Side-chain substitutions in a minibinder for a Flavobacteriaceae acetyltransferase

The target is an acetyltransferase from Flavobacteriaceae, possibly a single domain of it: MNITKKIITIKVLVLNRISLILPNFPNHRFLYKPFEGLRQIIWKSLFKRFGTKSFIRSKVQIVGYNNISVGNNCLIGPSSIINATNRITIGDYFLSGPGLIIYTAEHGLENNDTPYCLQKSTSSKVVIGDNVYVGARVTILGGVTIGDNVIIAAGSVVTKDIPSNEIWGGIPARTIKKV

The starting minibinder is: SEEDLRALEKIAEMIDDAVEEAVEYAENRPPSEISPEERAEYIQIYREMGSLALDAVDRAADRVENGETTEEETKDEIESMLQFIEDFKEAGKQ

Every structure and binding outcome here comes from prediction, and none from measurement.

Round 1 changes the binder's Arg59 to Asn and Glu73 to Gln. Arg59, in the second helix, hydrogen-bonds to target Ser45 and lies against Leu46, while Glu73, in the third, forms a salt bridge with target Arg49. If both are engineered in, the target is predicted to find the binder a tighter partner. Asn59 still rests on Ser45, Gln73 only grazes the target, and binder Ala56 gains contact with target Ile42. Removing an arginine may suit this lysine- and arginine-rich region, though neither substitution is tested alone. This variant becomes the parent, the best design so far and the base for further substitutions.

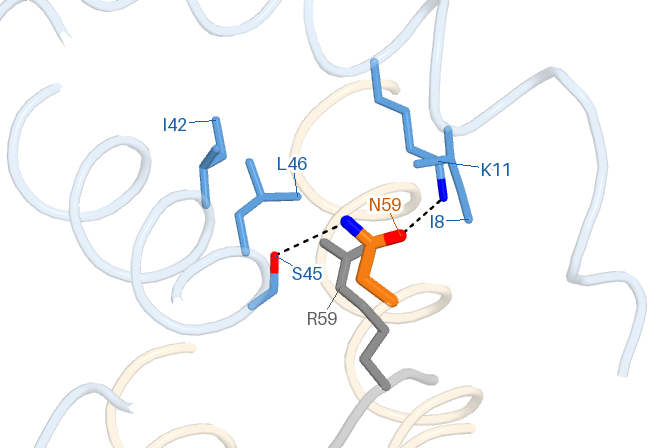
Arg59 to Asn near target Ser45 and Leu46, with the old side chain gray, the new one orange and target residues blue. Throughout, dashed lines are the polar contacts of just the one model drawn; the text counts only contacts that most of the models share.

Round 2 changes Met49 to Arg and Ala56 to Val. Both second-helix residues touch nonpolar target side chains: Pro34, Phe35 and Leu38 for Met49, and Ile41 and Ile42 for Ala56. If you make these substitutions, predicted binding falls sharply. No reliable complex emerges, perhaps because a charge is buried in a greasy patch or because valine crowds the isoleucines. The parent stays.

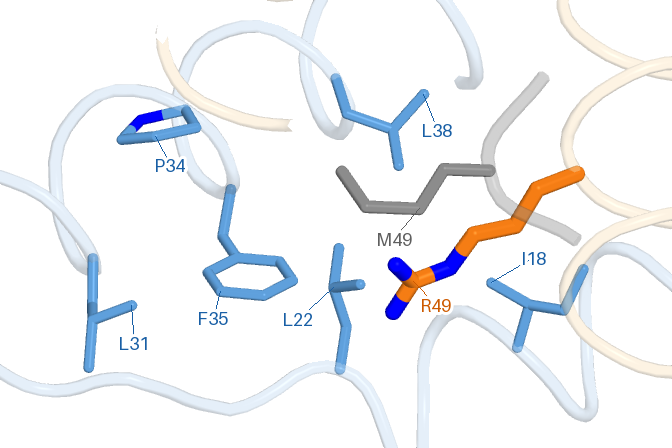
Met49 to Arg, with target Pro34, Phe35 and Leu38.

Round 3 changes Glu65 to Thr and Asp76 to Val. Glu65 has no lasting target contact, whereas Asp76 pairs with target Lys44 and touches Thr52. Once this variant is considered, binding is expected to drop far below the parent's. Its placement is uncertain, and the likelier cause is that valine cannot balance the lysine's charge.

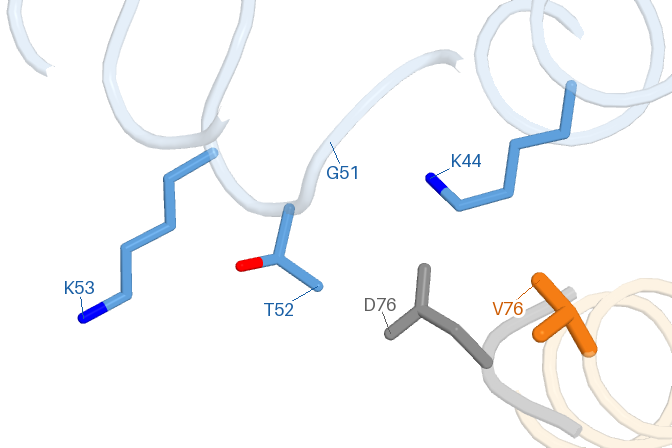
Asp76 to Val, with target Lys44 and Thr52.

Round 4 changes Ala61 to Gly and Ala91 to Leu. Ala61 makes no steady contact, and Ala91, late in the third helix, sits against target Phe30 and Pro34. The target is predicted to find this variant a much looser partner. With no dependable structure the cause is open: glycine may weaken the second helix, or leucine may fit poorly.

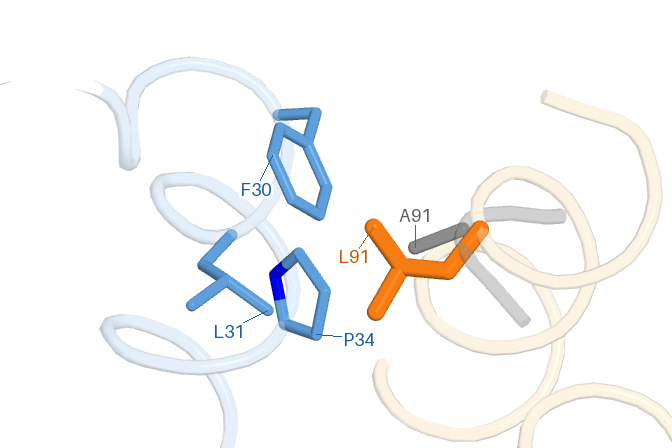
Ala91 to Leu, with target Phe30, Leu31 and Pro34.

Round 5 changes Glu72 to Asp and Phe88 to His. Glu72 rests on target Thr52, and Phe88 just reaches target Pro34. With these substitutions, predicted binding goes down steeply. The binder finds no convincing position, which such modest contacts hardly explain, although Phe88 may also support the binder's own fold.

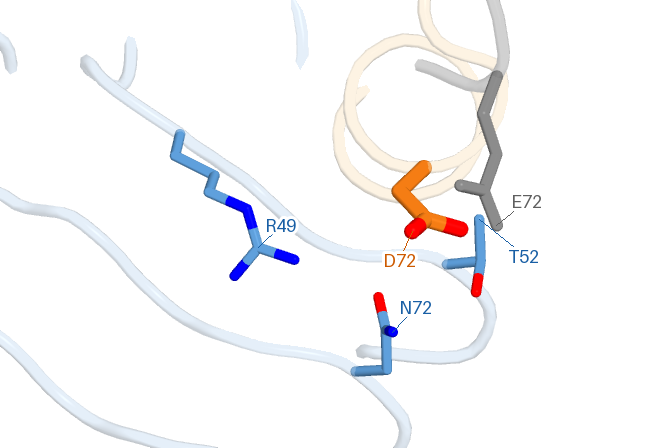
Glu72 to Asp, laid onto the parent's pose, with target Arg49 and Thr52.

Round 6 changes Asp62 to Arg and Asp87 to Pro. Asp62 has no regular target partner, while Asp87 lies against target Lys33 and Pro34 and forms a salt bridge with the lysine. Binding is expected to decrease relative to the parent. Arg62 stays clear of the target, and Pro87 touches Lys33 without pairing with its charge. Nearby packing grows, but binder Asn59 and Arg63 lose contacts with target Ser45 and Lys44, respectively. Proline probably also strains the third helix.

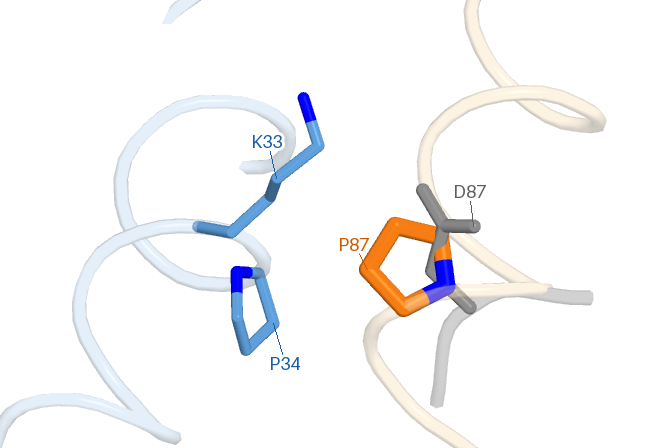
Asp87 to Pro, with target Lys33 and Pro34.

Round 7 changes Leu52 to Ile and Phe84 to Leu. From their separate helices both meet target Leu38, and Phe84 also covers Pro34 and Ile41. With both engineered in, the target is predicted to hold the binder far more loosely. Ile52 additionally reaches target Ile18 and Ile42, Leu84 adds Gly37, and binder Asp87 loses its salt bridge. Touching more residues need not mean fitting better, and side-chain shape may matter here as much as hydrophobicity.

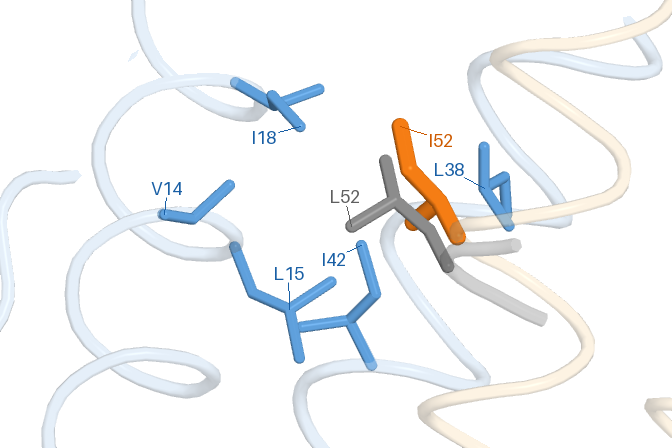
Leu52 to Ile, with target Ile18, Leu38 and Ile42.

Round 8 changes Glu41 to Leu and Tyr46 to Trp, both in the second helix. Glu41 lies against target His28, and Tyr46 brushes target Phe30 and Leu31. If you make this pair, predicted binding drops heavily. No trustworthy arrangement appears. Tryptophan may be too bulky, but the parent's light contacts do not settle the cause.

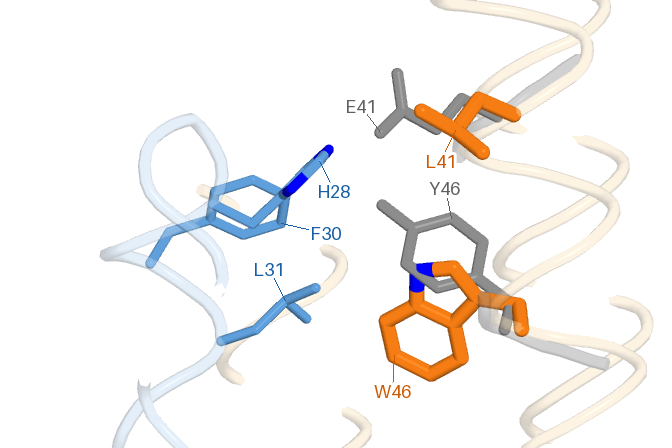
Glu41 to Leu and Tyr46 to Trp, laid onto the parent's pose, with target His28, Phe30 and Leu31.

Round 9 changes Ala53 to Gly and Arg63 to Glu. Ala53 skims target Leu38 and Ile41, while Arg63 hydrogen-bonds to the target backbone at Lys44, Ser45, Phe47 and Lys48, where a helix ends. Binding is expected to fall well below the parent's. The complex cannot be placed with confidence. Carbonyls at a helix end welcome a positive hydrogen-bond donor, so glutamate probably suits them badly, and glycine may add to the loss.

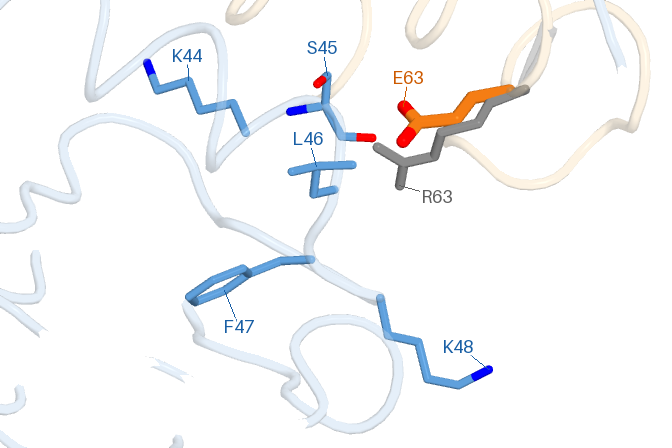
Arg63 to Glu, laid onto the parent's pose, with target residues Lys44 to Lys48.

Round 10 changes Ile45 to Thr and Ala91 to Lys. Ile45, in the second helix, touches target His28, and Ala91 meets target Phe30 and Pro34. The target is predicted to find this a looser partner. Thr45 only grazes His28 and Leu31, so lost nonpolar surface may be responsible. Lys91 keeps the alanine's contacts, suggesting that a long, flexible side chain can fit, though perhaps at a cost.

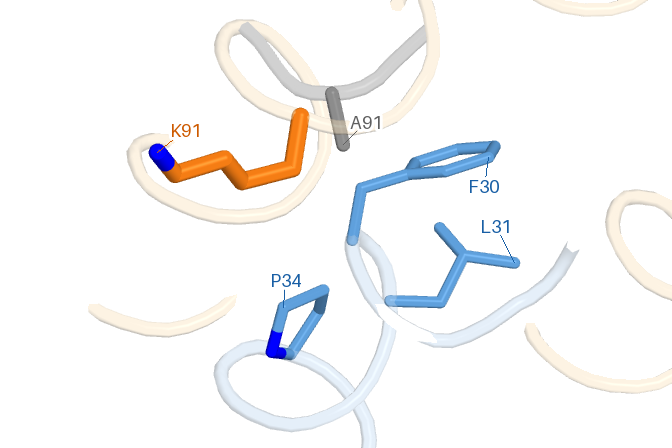
Ala91 to Lys, with target Phe30, Leu31 and Pro34.

Round 11 changes Glu72 to Arg and Asp76 to Asn. Both acids touch target Thr52, and Asp76 pairs with target Lys44. Make these substitutions and predicted binding goes down sharply. Arg72 loses steady contact, while Asn76 hydrogen-bonds to Lys44 and to the target backbone at Phe50 and Gly51. The added bonds apparently cannot offset a shift toward positive charge beside a basic surface.

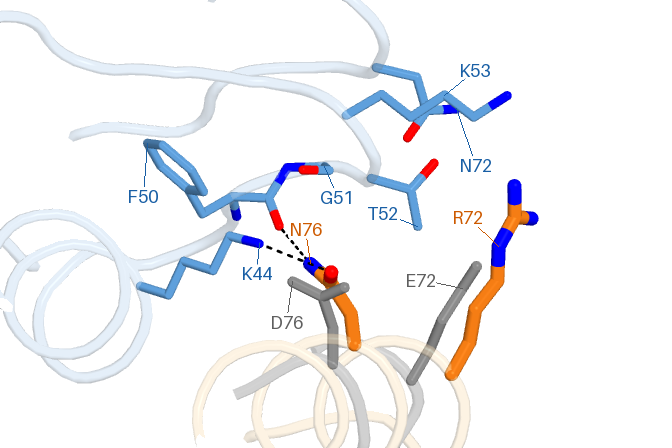
Glu72 to Arg and Asp76 to Asn, with target Lys44, Phe50, Gly51 and Thr52.

Round 12 changes Ala53 to Leu and Ala91 to Val. Ala53 is barely within reach of target Leu38 and Ile41, and Ala91 lies on target Phe30 and Pro34. Binding is expected to decrease greatly relative to the parent. No credible complex forms. Leucine may overfill position 53, or valine, branched close to the backbone, may suit the third helix poorly.

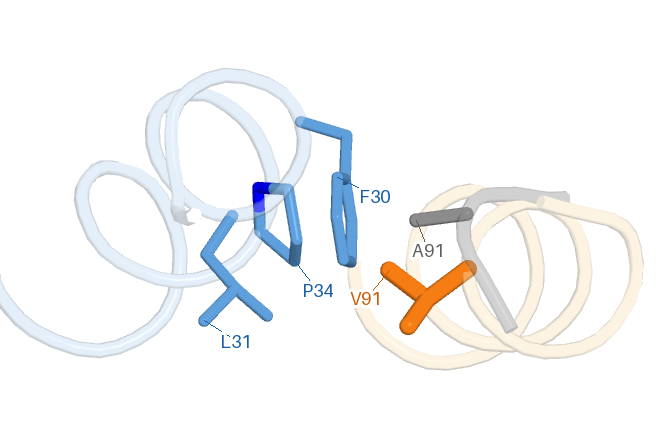
Ala91 to Val, with target Phe30, Leu31 and Pro34.

Round 13 changes Glu77 to Thr and Ser80 to Ala, both in the third helix. Glu77 touches target Lys44 and hydrogen-bonds to the Ser45 backbone, while Ser80 hydrogen-bonds to Lys44. With both engineered in, the target is predicted to find the binder a tighter partner. Thr77 hardly touches Lys44, and Ala80 nestles against it. Binder Gln73 gains a hydrogen bond to the target's Lys48 backbone, and Phe84 reaches target Gly37, though Asp76 leaves Thr52. Smaller side chains may let the helix settle closer, but the credit belongs to the pair. This variant becomes the parent.

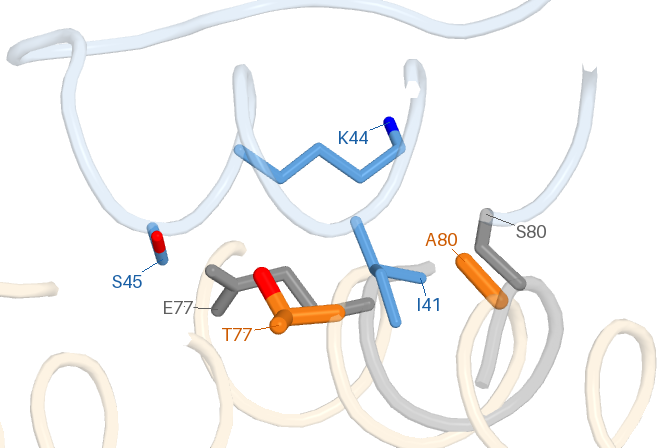
Glu77 to Thr and Ser80 to Ala, with target Ile41, Lys44 and Ser45.

Round 14 changes Glu41 to Asn and Ile45 to Val. In the new parent, Glu41 hydrogen-bonds to target His28, and Ile45 lies against target Leu31 and Phe35. If you make both substitutions, predicted binding stays about level. Asn41 loses the hydrogen bond and Val45 only brushes Leu31, while binder Leu52 picks up target Leu15. This edge of the interface seems forgiving. The parent is kept.

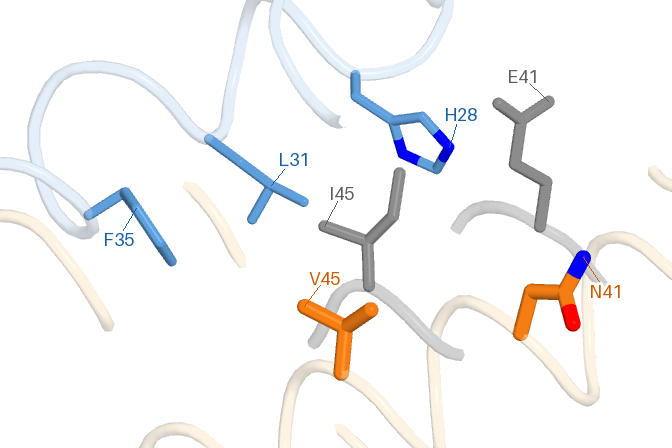
Glu41 to Asn and Ile45 to Val, with target His28, Leu31 and Phe35.

Round 15 changes Arg29 to Ile and Tyr42 to Arg. Arg29 lies in a binder loop without steady target contact, and Tyr42, in the second helix, rests on target Phe30. Binding is expected to stay roughly level with the parent's. Ile29 remains out of contact, and Arg42 still meets Phe30, plausibly because arginine can also lie along an aromatic ring. The parent is unchanged.

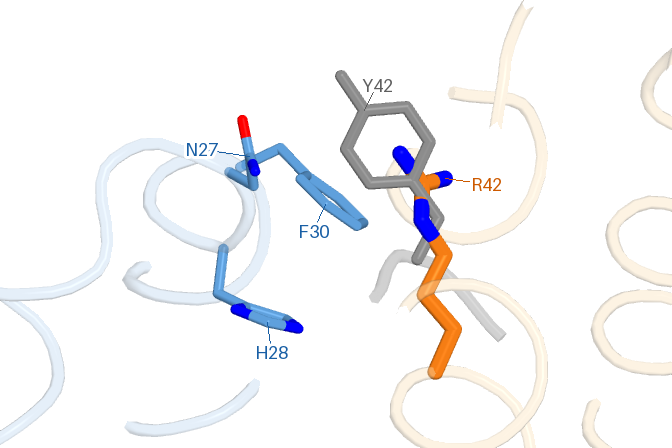
Tyr42 to Arg, with target Asn27, His28 and Phe30.

Round 16 changes Glu41 to Asp and Ala56 to Gly. Glu41 bonds to target His28, and Ala56 fits against target Ile41 and Ile42. The target is predicted to find this variant a looser partner. Asp41 loses its contact, and Gly56 only skims target Ile41 and Ser45. Since losing the His28 bond is tolerated in round 14, the missing methyl group and glycine's flexibility are the likelier causes.

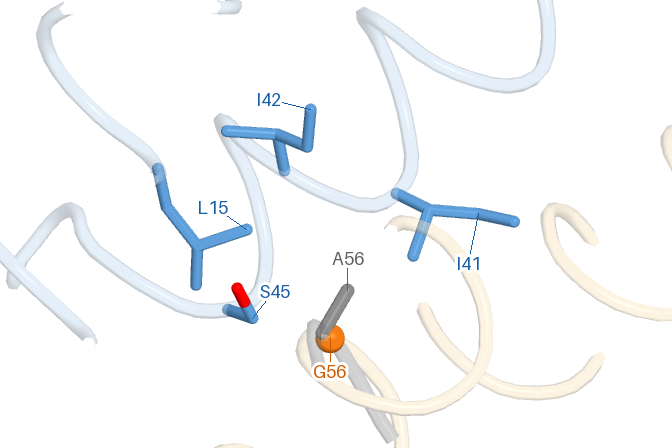
Ala56 to Gly, with target Ile41, Ile42 and Ser45.

Round 17 changes Tyr42 to Arg and Asp62 to Asn. Tyr42 touches target Phe30, and Asp62 has no lasting contact. With these substitutions, predicted binding is essentially unchanged. Arg42 again lies on Phe30 and Asn62 stays off the target, reinforcing the inference that position 42 need not be aromatic. The parent stands.

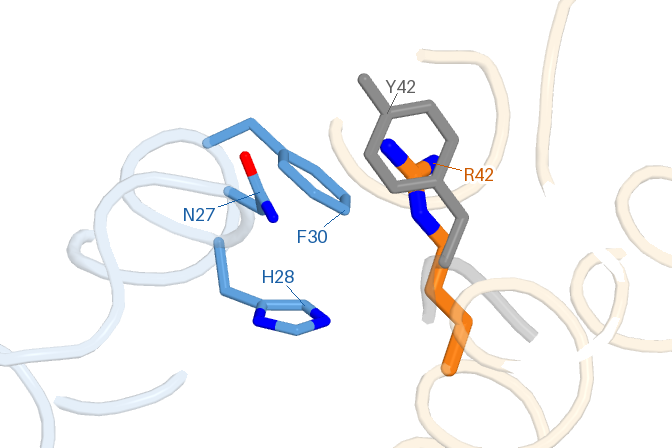
Tyr42 to Arg, with target Asn27, His28 and Phe30.

The best design is that of round 13, carrying Asn59, Gln73, Thr77 and Ala80. Its interface is modelled with confidence, and it is predicted to bind far better than the starting design.

Its sequence is: SEEDLRALEKIAEMIDDAVEEAVEYAENRPPSEISPEERAEYIQIYREMGSLALDAVDNAADRVENGETTEEQTKDTIEAMLQFIEDFKEAGKQ

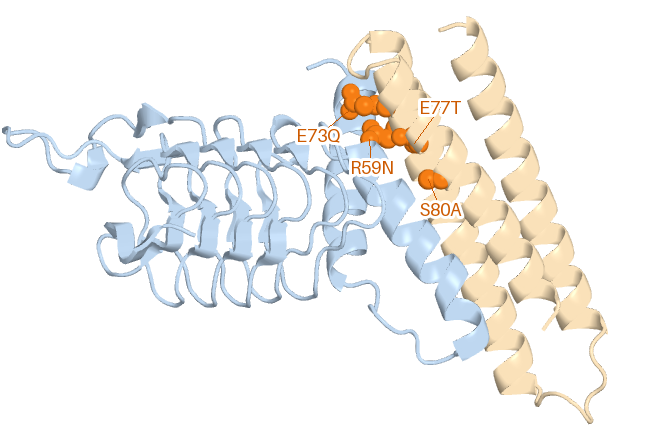
The final complex, with the target pale blue, the binder pale orange and side chains that differ from the start as orange spheres.

The predictions favor a closely fitted nonpolar center, with binder Met49, Leu52, Ala56, Met81 and Phe84 covering the target's helical surface from Pro34 to Ile42. Alanine is the safest choice seen at binder positions 53, 56 and 91. Near the basic end of that surface, they favor binder Arg63 donating hydrogen bonds to the target backbone, Asp76 pairing with target Lys44, and Glu72 retained, alongside neutral residues at 59, 73, 77 and 80. The edge near target His28 and Phe30 is more permissive, accepting Arg42, or Asn41 with Val45. Because substitutions come in pairs, individual causes remain inferences, but the predictions argue against burying charge in the center, removing the acids at 72 and 76, reversing the charge at 63, and placing glycine or proline in the binding helices.